Scientist: The target is a recombinase family protein from the Streptomyces violaceusniger group: MTDDAPAFVFIYDREFADDAESSESRISACREYARLMGWEVAGQWVEPQGSGNRLNWRGMAAAMAHQGNGRKAICLVSGWDRISIDPQEWVALRRLVHRAGGMCWSVDTASSVS

The starting nanobody, numbered sequentially, is: QVQLVETGGGLVQPGGSLRLSCTASGFIVLLATNTWYRQAPGKQRELVAVIFPNTDKANYTDSVRGRFTISRDNTKNMVYLQMNSLKPEDTAVYYCNVPGNGSWGQGTQVTVSS

Predicted structure:
Amino acid sequence: MTDDAPAFVFIYDREFADDAESSESRISACREYARLMGWEVAGQWVEPQGSGNRLNWRGMAAAMAHQGNGRKAICLVSGWDRISIDPQEWVALRRLVHRAGGMCWSVDTASSVS
Amino acid sequence: QVQLVETGGGLVQPGGSLRLSCTASGFIVLLATNTWYRQAPGKQRELVAVIFPNTDKANYTDSVRGRFTISRDNTKNMVYLQMNSLKPEDTAVYYCNVPGNGSWGQGTQVTVSS
């Protein structure tokens, strides 16, 4: 029941060709959300349009494991679609963050998925 | 699962005031971060105010700072949003929430119109 703040937050964004908002706008929304929640943003990661190998996601997870040092961390996205709409990919990506000691959180739903 | 009920909305003129109330069943609001969100037609829900556990410290978006005050009464298990100097752009459905709850109440409509 206690509300534990994360040790830090990494913002993740993924670009699509037909996005209504710019990556900068989505990242700014994540930063404002973190500020209001009292969460420290320690970095941001952007997956460029057309990237299928998720090098930025993987790099983020590795940095999260290293910088977290056993403490709770959050991967913050503006919406769940920034991670993946493919259920198999979603599971694989979420597992990397979980192994790094973190969890994913979406601004638009104000929730996590473990 | 926490059930949240928002009340106190209504129609007011610009410059008017309203106090919204939030009740939560099965949960002690003292132990958690409590929040207010709003959602204008055609827009995503946005976080506007946060009150932290144990200290009653609060954060606000710039658009409401100085006009809105989030508070709680732990003896009544109630959270409040006092809204002063209301403007047409404050028109929205207002929701209270505890981050990570996973579900939303019906909200309470606030309409600011001359």
């Amino acid at each position: 029941m206690t509300d534990d703040a994360p040790a830090f937050v990494f913002i993740y964004d993924r670009e699509f060709a037909d996005d209504a908002e710019s990556s900068e706008s989505r990242i700014s929304a994540c930063r404002e959300y973190a500020r209001l929640m009292g969460w420290e943003v320690a970095g941001q990661w952007v997956e460029p349009q057309g990237s299928g190998n998720r090098l930025n996601w993987r790099g983020m997870a590795a940095a999260m494991a290293h910088q977290g040092n056993g403490r709770k961390a959050i991967c913050l996205v503006s919406g769940w679609d920034r991670i993946s709409i493919d259920p198999q990919e979603w599971v694989a990506l979420r597992r990397l963050v979980h192994r790094a000691g973190g969890m994913c959180w979406s601004v638009d739903t104000a929730s996590s998925v473990s | 699962q926490v059930q949240l009920v928002e009340t106190g909305g209504g129609l007011v003129q610009p410059g008017g005031s309203l106090r919204l109330s939030c009740t939560a069943s099965g949960f002690i609001v003292l132990l958690a971060t409590n929040t207010w969100y709003r959602q204008a037609p055609g827009k995503q829900r946005e976080l506007v105010a946060v009150i932290f556990p144990n200290t009653d410290k609060a954060n606000y978006t710039d658009s409401v700072r100085g006009r809105f005050t989030i508070s709680r009464d732990n003896t009544k298990n109630m959270v409040y949003l006092q809204m002063n100097s209301l403007k047409p752009e404050d028109t929205a459905v207002y929701y209270c929430n505890v981050p990570g709850n996973g579900s939303w109440g019906q909200g309470t409509q606030v309409t600011v119109s001359s």

All structures and binding outcomes here are computed, not measured.

The first design is Leu31Gln/Asn59Thr. The binder's Leu31 rests on target Met1, while Asn59, in CDR2, hydrogen-bonds to the backbone of target Arg35 and Leu36 and packs against Leu36. Does it bind more or less avidly?

Colleague: Apparently neither; predicted binding is about unchanged, so the parent stays. Gln31 makes no lasting contact. Thr59 loses the Arg35 bond but keeps both Leu36 contacts, which may be enough.

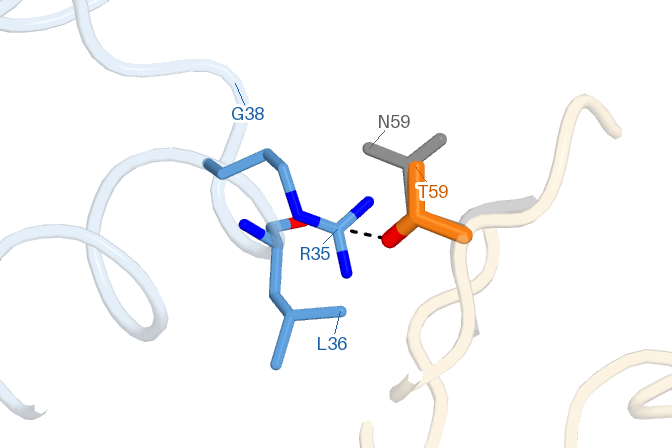
Asn59Thr beside target Arg35, Leu36 and Gly38, with the old side chain gray, the new orange and target residues blue. Throughout, dashed lines are the polar contacts of just the one model drawn; only those that persist from model to model count as bonds in the text.

Scientist: How does Leu31Tyr/Asn59Val, at the same two contacts, fare against the parent?

Colleague: It fares worse in the prediction, with no reliable placement on the target. Valine resembles threonine but lacks the hydrogen-bonding hydroxyl. That could matter, though Tyr31 may also be responsible.

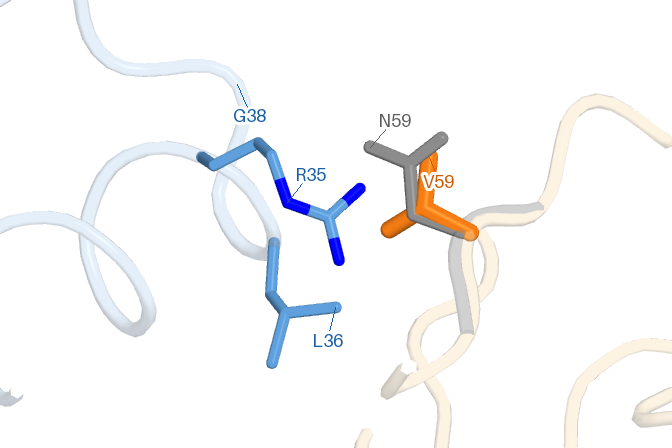
Asn59Val laid onto the parent's pose, near target Arg35, Leu36 and Gly38.

Scientist: Ala32, in CDR1, only grazes target Asp3. Tell me whether Ala32Arg affects binding.

Colleague: It seems to: predicted binding improves, and this becomes the parent. Arg32 forms a salt bridge with target Asp4, so a long, positive side chain probably suits this acidic N-terminal stretch.

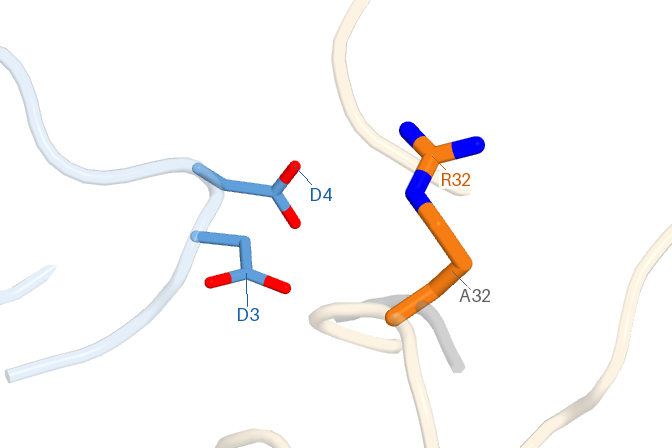
Ala32Arg beside target Asp3 and Asp4.

Scientist: The binder's Thr33 bonds through its backbone to target Asp4, and Phe52 lies against target Met37 and Gly38. After Thr33Tyr/Phe52Tyr, is binding tighter or looser?

Colleague: The prediction is about level, so neither mutation is kept. The binder shifts: Tyr33 packs against target Asp3, Met37 and Trp39, bonding to Asp3 and Trp39, while Tyr52 bonds to the Leu36 backbone. The binder's Leu47 and Pro99 leave Met37, and its Tyr37 loses a bond to target Tyr33. Gains and losses plausibly cancel.

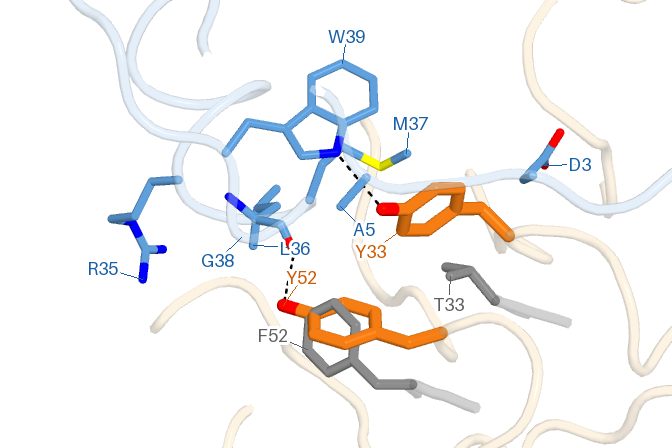
Thr33Tyr/Phe52Tyr among target Asp3, Ala5, Leu36, Met37 and Trp39.

Scientist: How does Phe52Thr/Gly100Leu compare? It replaces that ring on Met37 and a CDR3 glycine that brushes target Trp105 and Ala110.

Colleague: It fares far worse, with no convincing bound arrangement predicted. Losing the ring's packing is a possible cause, but I can't separate that from Leu100.

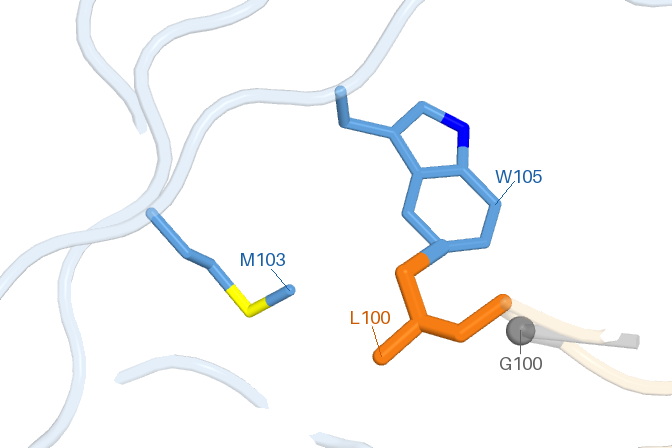
Gly100Leu near target Met103 and Trp105.

Scientist: Does Thr33Tyr alone, at the backbone contact with target Asp4, affect binding?

Colleague: Predicted binding weakens greatly, and the complex is uncertain. The ring may fit only in the shifted arrangement seen with Tyr52.

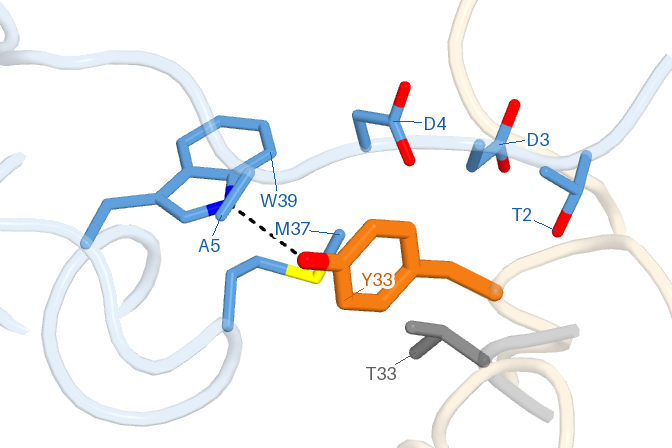
Thr33Tyr near target Asp3, Asp4, Met37 and Trp39.

Scientist: Asn59Leu replaces the amide that bonds to target Arg35 and Leu36. Is binding more or less avid?

Colleague: Much less avid, the prediction suggests, with no dependable pose. Leucine is similar in size but cannot hydrogen-bond through its side chain, which probably leaves the target's backbone without a partner.

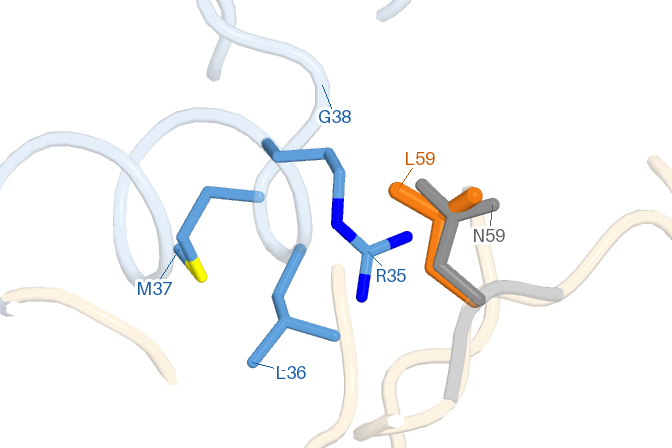
Asn59Leu laid onto the parent's pose, near target Arg35, Leu36 and Met37.

Scientist: How does Arg32Ala/Asn54Gly fare? Arg32 pairs with target Asp4, while Asn54, in CDR2, has no regular contact.

Colleague: Far worse, as modelled, and the binder finds no clear position. Losing the salt bridge likely contributes, though glycine could also loosen CDR2.

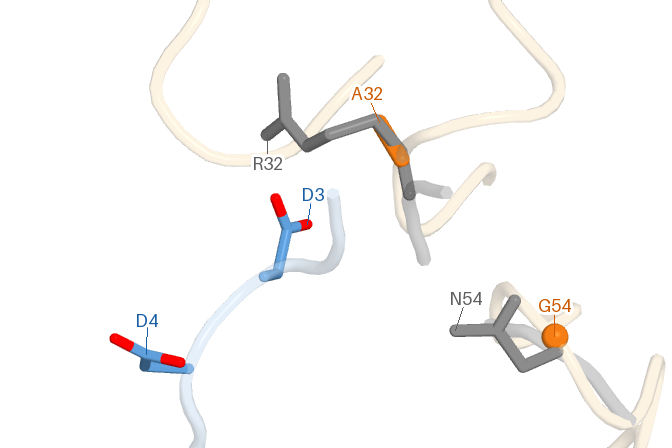
Arg32Ala/Asn54Gly, with target Asp3 and Asp4.

Scientist: Tell me whether Arg32Ser/Phe52Lys matters, altering both that salt bridge and the packing on target Met37 and Gly38.

Colleague: It seems to: predicted binding drops sharply, leaving no trustworthy complex. Serine cannot replace the charge, and lysine brings a charge to a largely nonpolar contact. Either could be responsible.

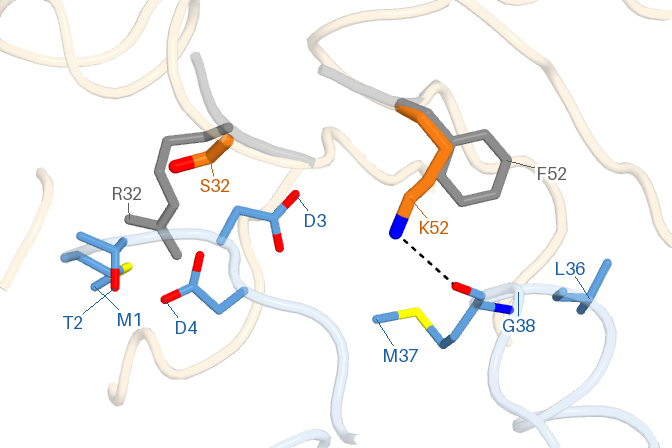
Arg32Ser/Phe52Lys near target Asp3, Asp4, Leu36, Met37 and Gly38.

Scientist: With Asn59Lys, at the bonds to the target's Arg35 and Leu36 backbone, is binding stronger or weaker?

Colleague: Much weaker in the prediction, without a settled pose. Lysine can donate hydrogen bonds, but it is probably too long here, and target Arg35 may repel it.

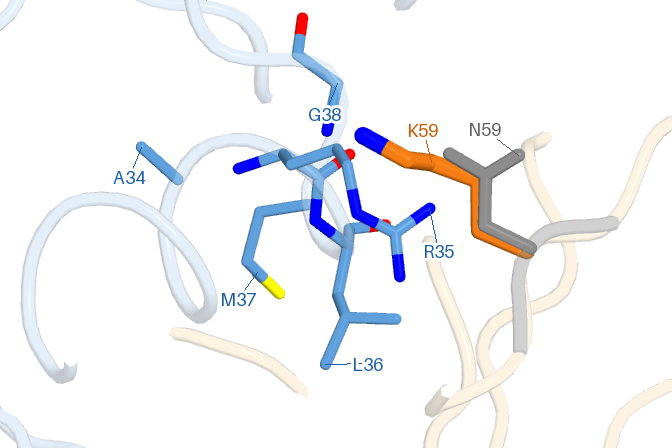
Asn59Lys laid onto the parent's pose, near target Ala34, Arg35 and Leu36.

Scientist: How does Thr33Ile compare, given Thr33's backbone bond to target Asp4?

Colleague: It is predicted to fare far worse. Ile33 holds no steady contact, even through its backbone. It keeps threonine's branching, so a purely nonpolar group beside aspartate may be the problem.

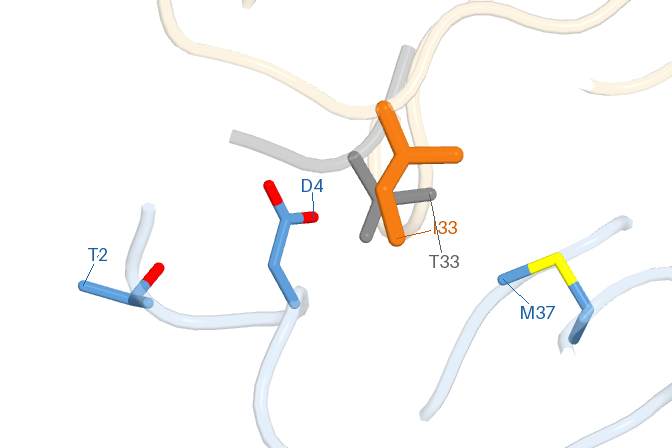
Thr33Ile near target Thr2, Asp4 and Met37.

Scientist: Does Arg32Glu, reversing the charge that pairs with target Asp4, affect binding?

Colleague: Predicted binding weakens severely, and no pose is credible. Glutamate removes the salt bridge and presumably repels the target's Asp3 and Asp4.

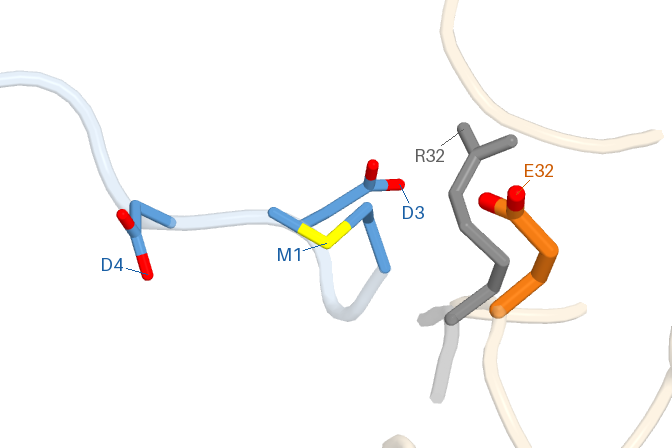
Arg32Glu near target Met1, Asp3 and Asp4.

Scientist: Leu30, in CDR1, has no persistent target contact. After Leu30Arg, does the binder bind more or less avidly?

Colleague: More avidly, the prediction suggests, and this is the new parent. Arg30 makes no persistent contact either, so the contacts don't explain the gain.

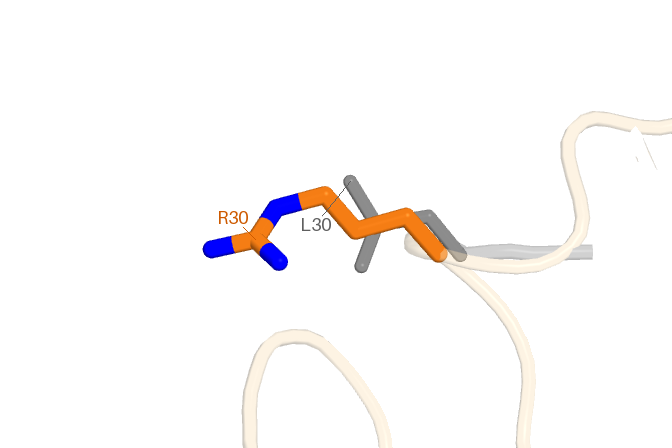
Leu30Arg, with no target residue close enough to draw.

Scientist: How does Phe52Tyr fare alone, adding a hydroxyl to the ring on target Met37 and Gly38?

Colleague: Worse, as computed. Tyr52 bonds to the target's Leu36 backbone but gives up that packing. The binder's Asn59 and Tyr60 also lose their bonds to the Arg35–Leu36 backbone. Although Thr33 gains a bond to Asp4, the hydroxyl seems to displace more than it adds.

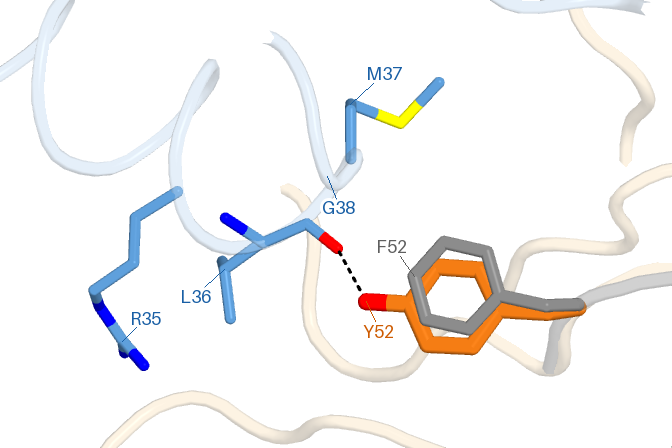
Phe52Tyr beside target Arg35, Leu36, Met37 and Gly38.

Scientist: In this parent, Thr33 packs against target Asp4 as well as bonding through its backbone. Tell me whether Thr33Leu affects binding.

Colleague: It seems to: predicted binding falls steeply, with no reliable placement. Like isoleucine, leucine offers the aspartate no polar partner, which may be why.

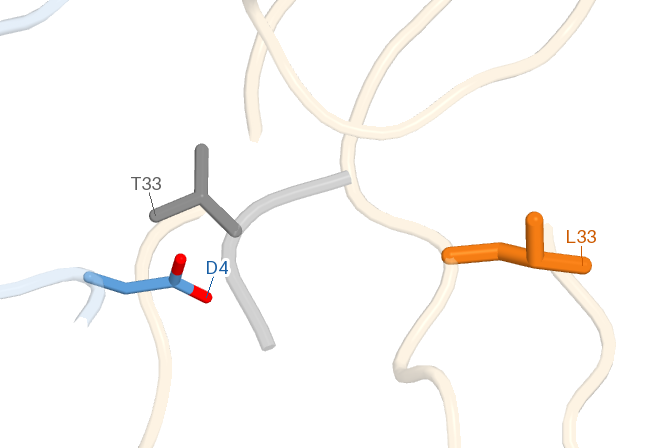
Thr33Leu laid onto the parent's pose, near target Asp4.

Scientist: The binder's Leu31 now skims target Asp4, and Val50, in CDR2, sits against target Leu36. Does Leu31Ile/Val50Tyr bind more or less tightly?

Colleague: Far less tightly, by prediction, and the pose is unresolved. Tyrosine may crowd Leu36, though neither mutation is tested alone.

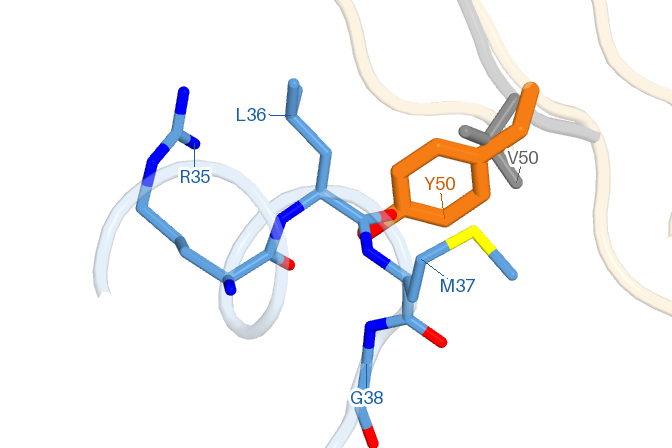
Val50Tyr laid onto the parent's pose, near target Arg35, Leu36 and Met37.

Scientist: Gly100 only just reaches target Trp105. How does Gly100Tyr compare with the parent?

Colleague: It is predicted to fare better and becomes the parent. Tyr100 packs against target Asp4, Lys72, Met103 and Trp105, and bonds to the Asp4 backbone. The binder's Thr33 also gains a bond to Asp4, and Thr35 meets target Met37. Tyrosine probably fills vacant space while tethering the target's N-terminal stretch, using a hydroxyl that the earlier leucine lacks.

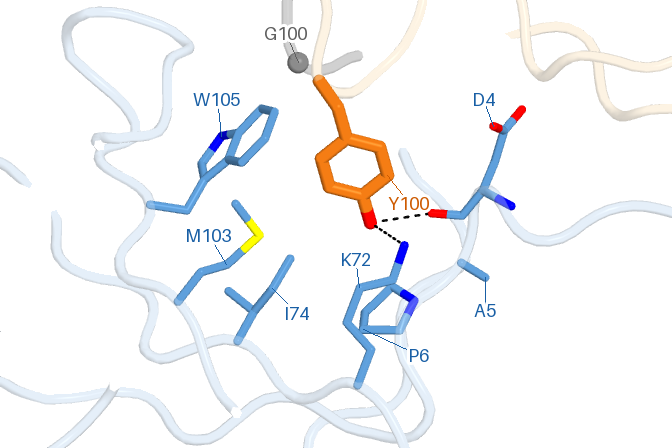
Gly100Tyr among target Asp4, Lys72, Ile74, Met103 and Trp105.

Scientist: Arg32 both packs against target Asp4 and forms the salt bridge. Does Arg32Lys affect binding?

Colleague: Predicted binding weakens, so arginine stays. Lys32 hardly reaches Asp4, and Thr33 loses its packing there. Charge alone seems insufficient; arginine's reach and broad guanidinium group probably matter.

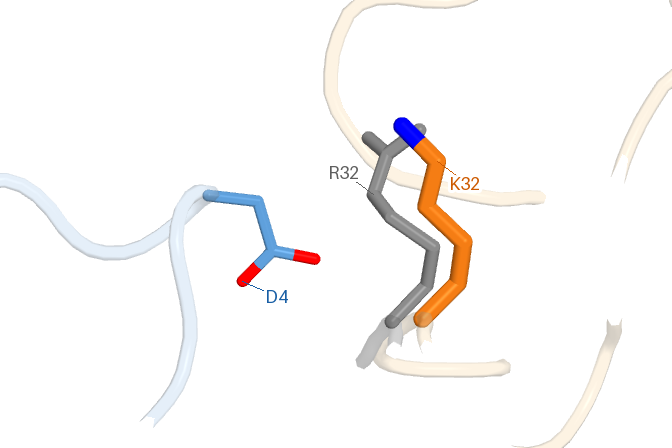
Arg32Lys beside target Asp4.

Scientist: Leu31 lightly touches target Thr2 and Asp4, while Thr33 packs and hydrogen-bonds with Asp4. After Leu31Asp/Thr33Arg, is binding more or less avid?

Colleague: More avid in the prediction, so both are kept. Asp31 has no steady contact. Arg33 retains the backbone bond, adds a salt bridge to Asp4, packs against Asp4 and Ala5, and bonds to the target's Met37 backbone. Unlike the uncharged replacements, it complements Asp4, which plausibly explains the gain, though its effect isn't isolated.

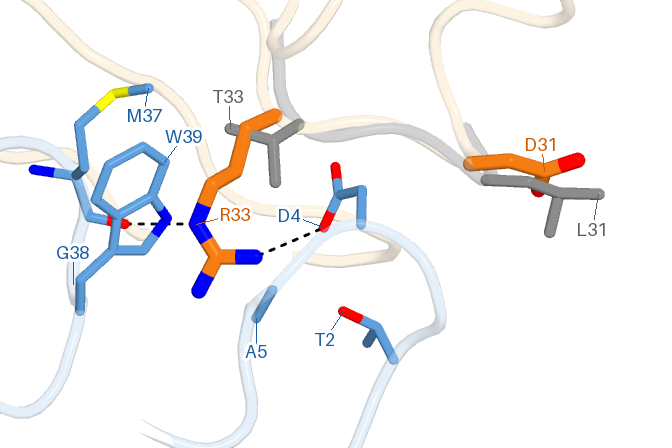
Leu31Asp/Thr33Arg near target Thr2, Asp4, Ala5 and Met37.

Scientist: Which design is best overall?

Colleague: That one, carrying Leu30Arg/Leu31Asp/Ala32Arg/Thr33Arg/Gly100Tyr. It is predicted to bind far better than the start, with a confidently modelled interface: QVQLVETGGGLVQPGGSLRLSCTASGFIVRDRRNTWYRQAPGKQRELVAVIFPNTDKANYTDSVRGRFTISRDNTKNMVYLQMNSLKPEDTAVYYCNVPYNGSWGQGTQVTVSS

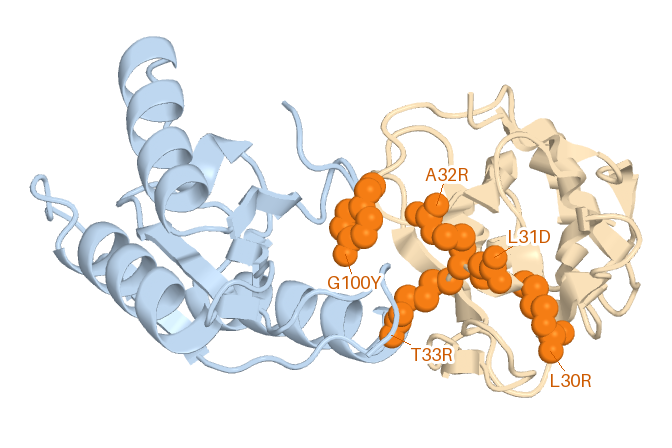
The final complex, with the target pale blue, the binder pale orange and changed side chains as orange spheres.

Scientist: What does this target want from a binder?

Colleague: The predictions favor arginines at binder positions 32 and 33 around target Asp4, and tyrosine at 100 linking Asp4 with Met103 and Trp105. Arg30 also helps, for unclear reasons, while position 31 needs no steady contact.

Around target Leu36 and Met37, they favor keeping the nonpolar Leu47, Val50 and Phe52, plus a short hydrogen-bonding residue at 59, with asparagine best supported. The binder's framework Tyr37 and Trp104, never varied, add contacts with target Tyr33 and Ala110.

They disfavor lysine or an acid at 32, leucine or isoleucine at 33, tyrosine introduced alone at 33 or 52, and nonpolar or long, charged side chains at 59.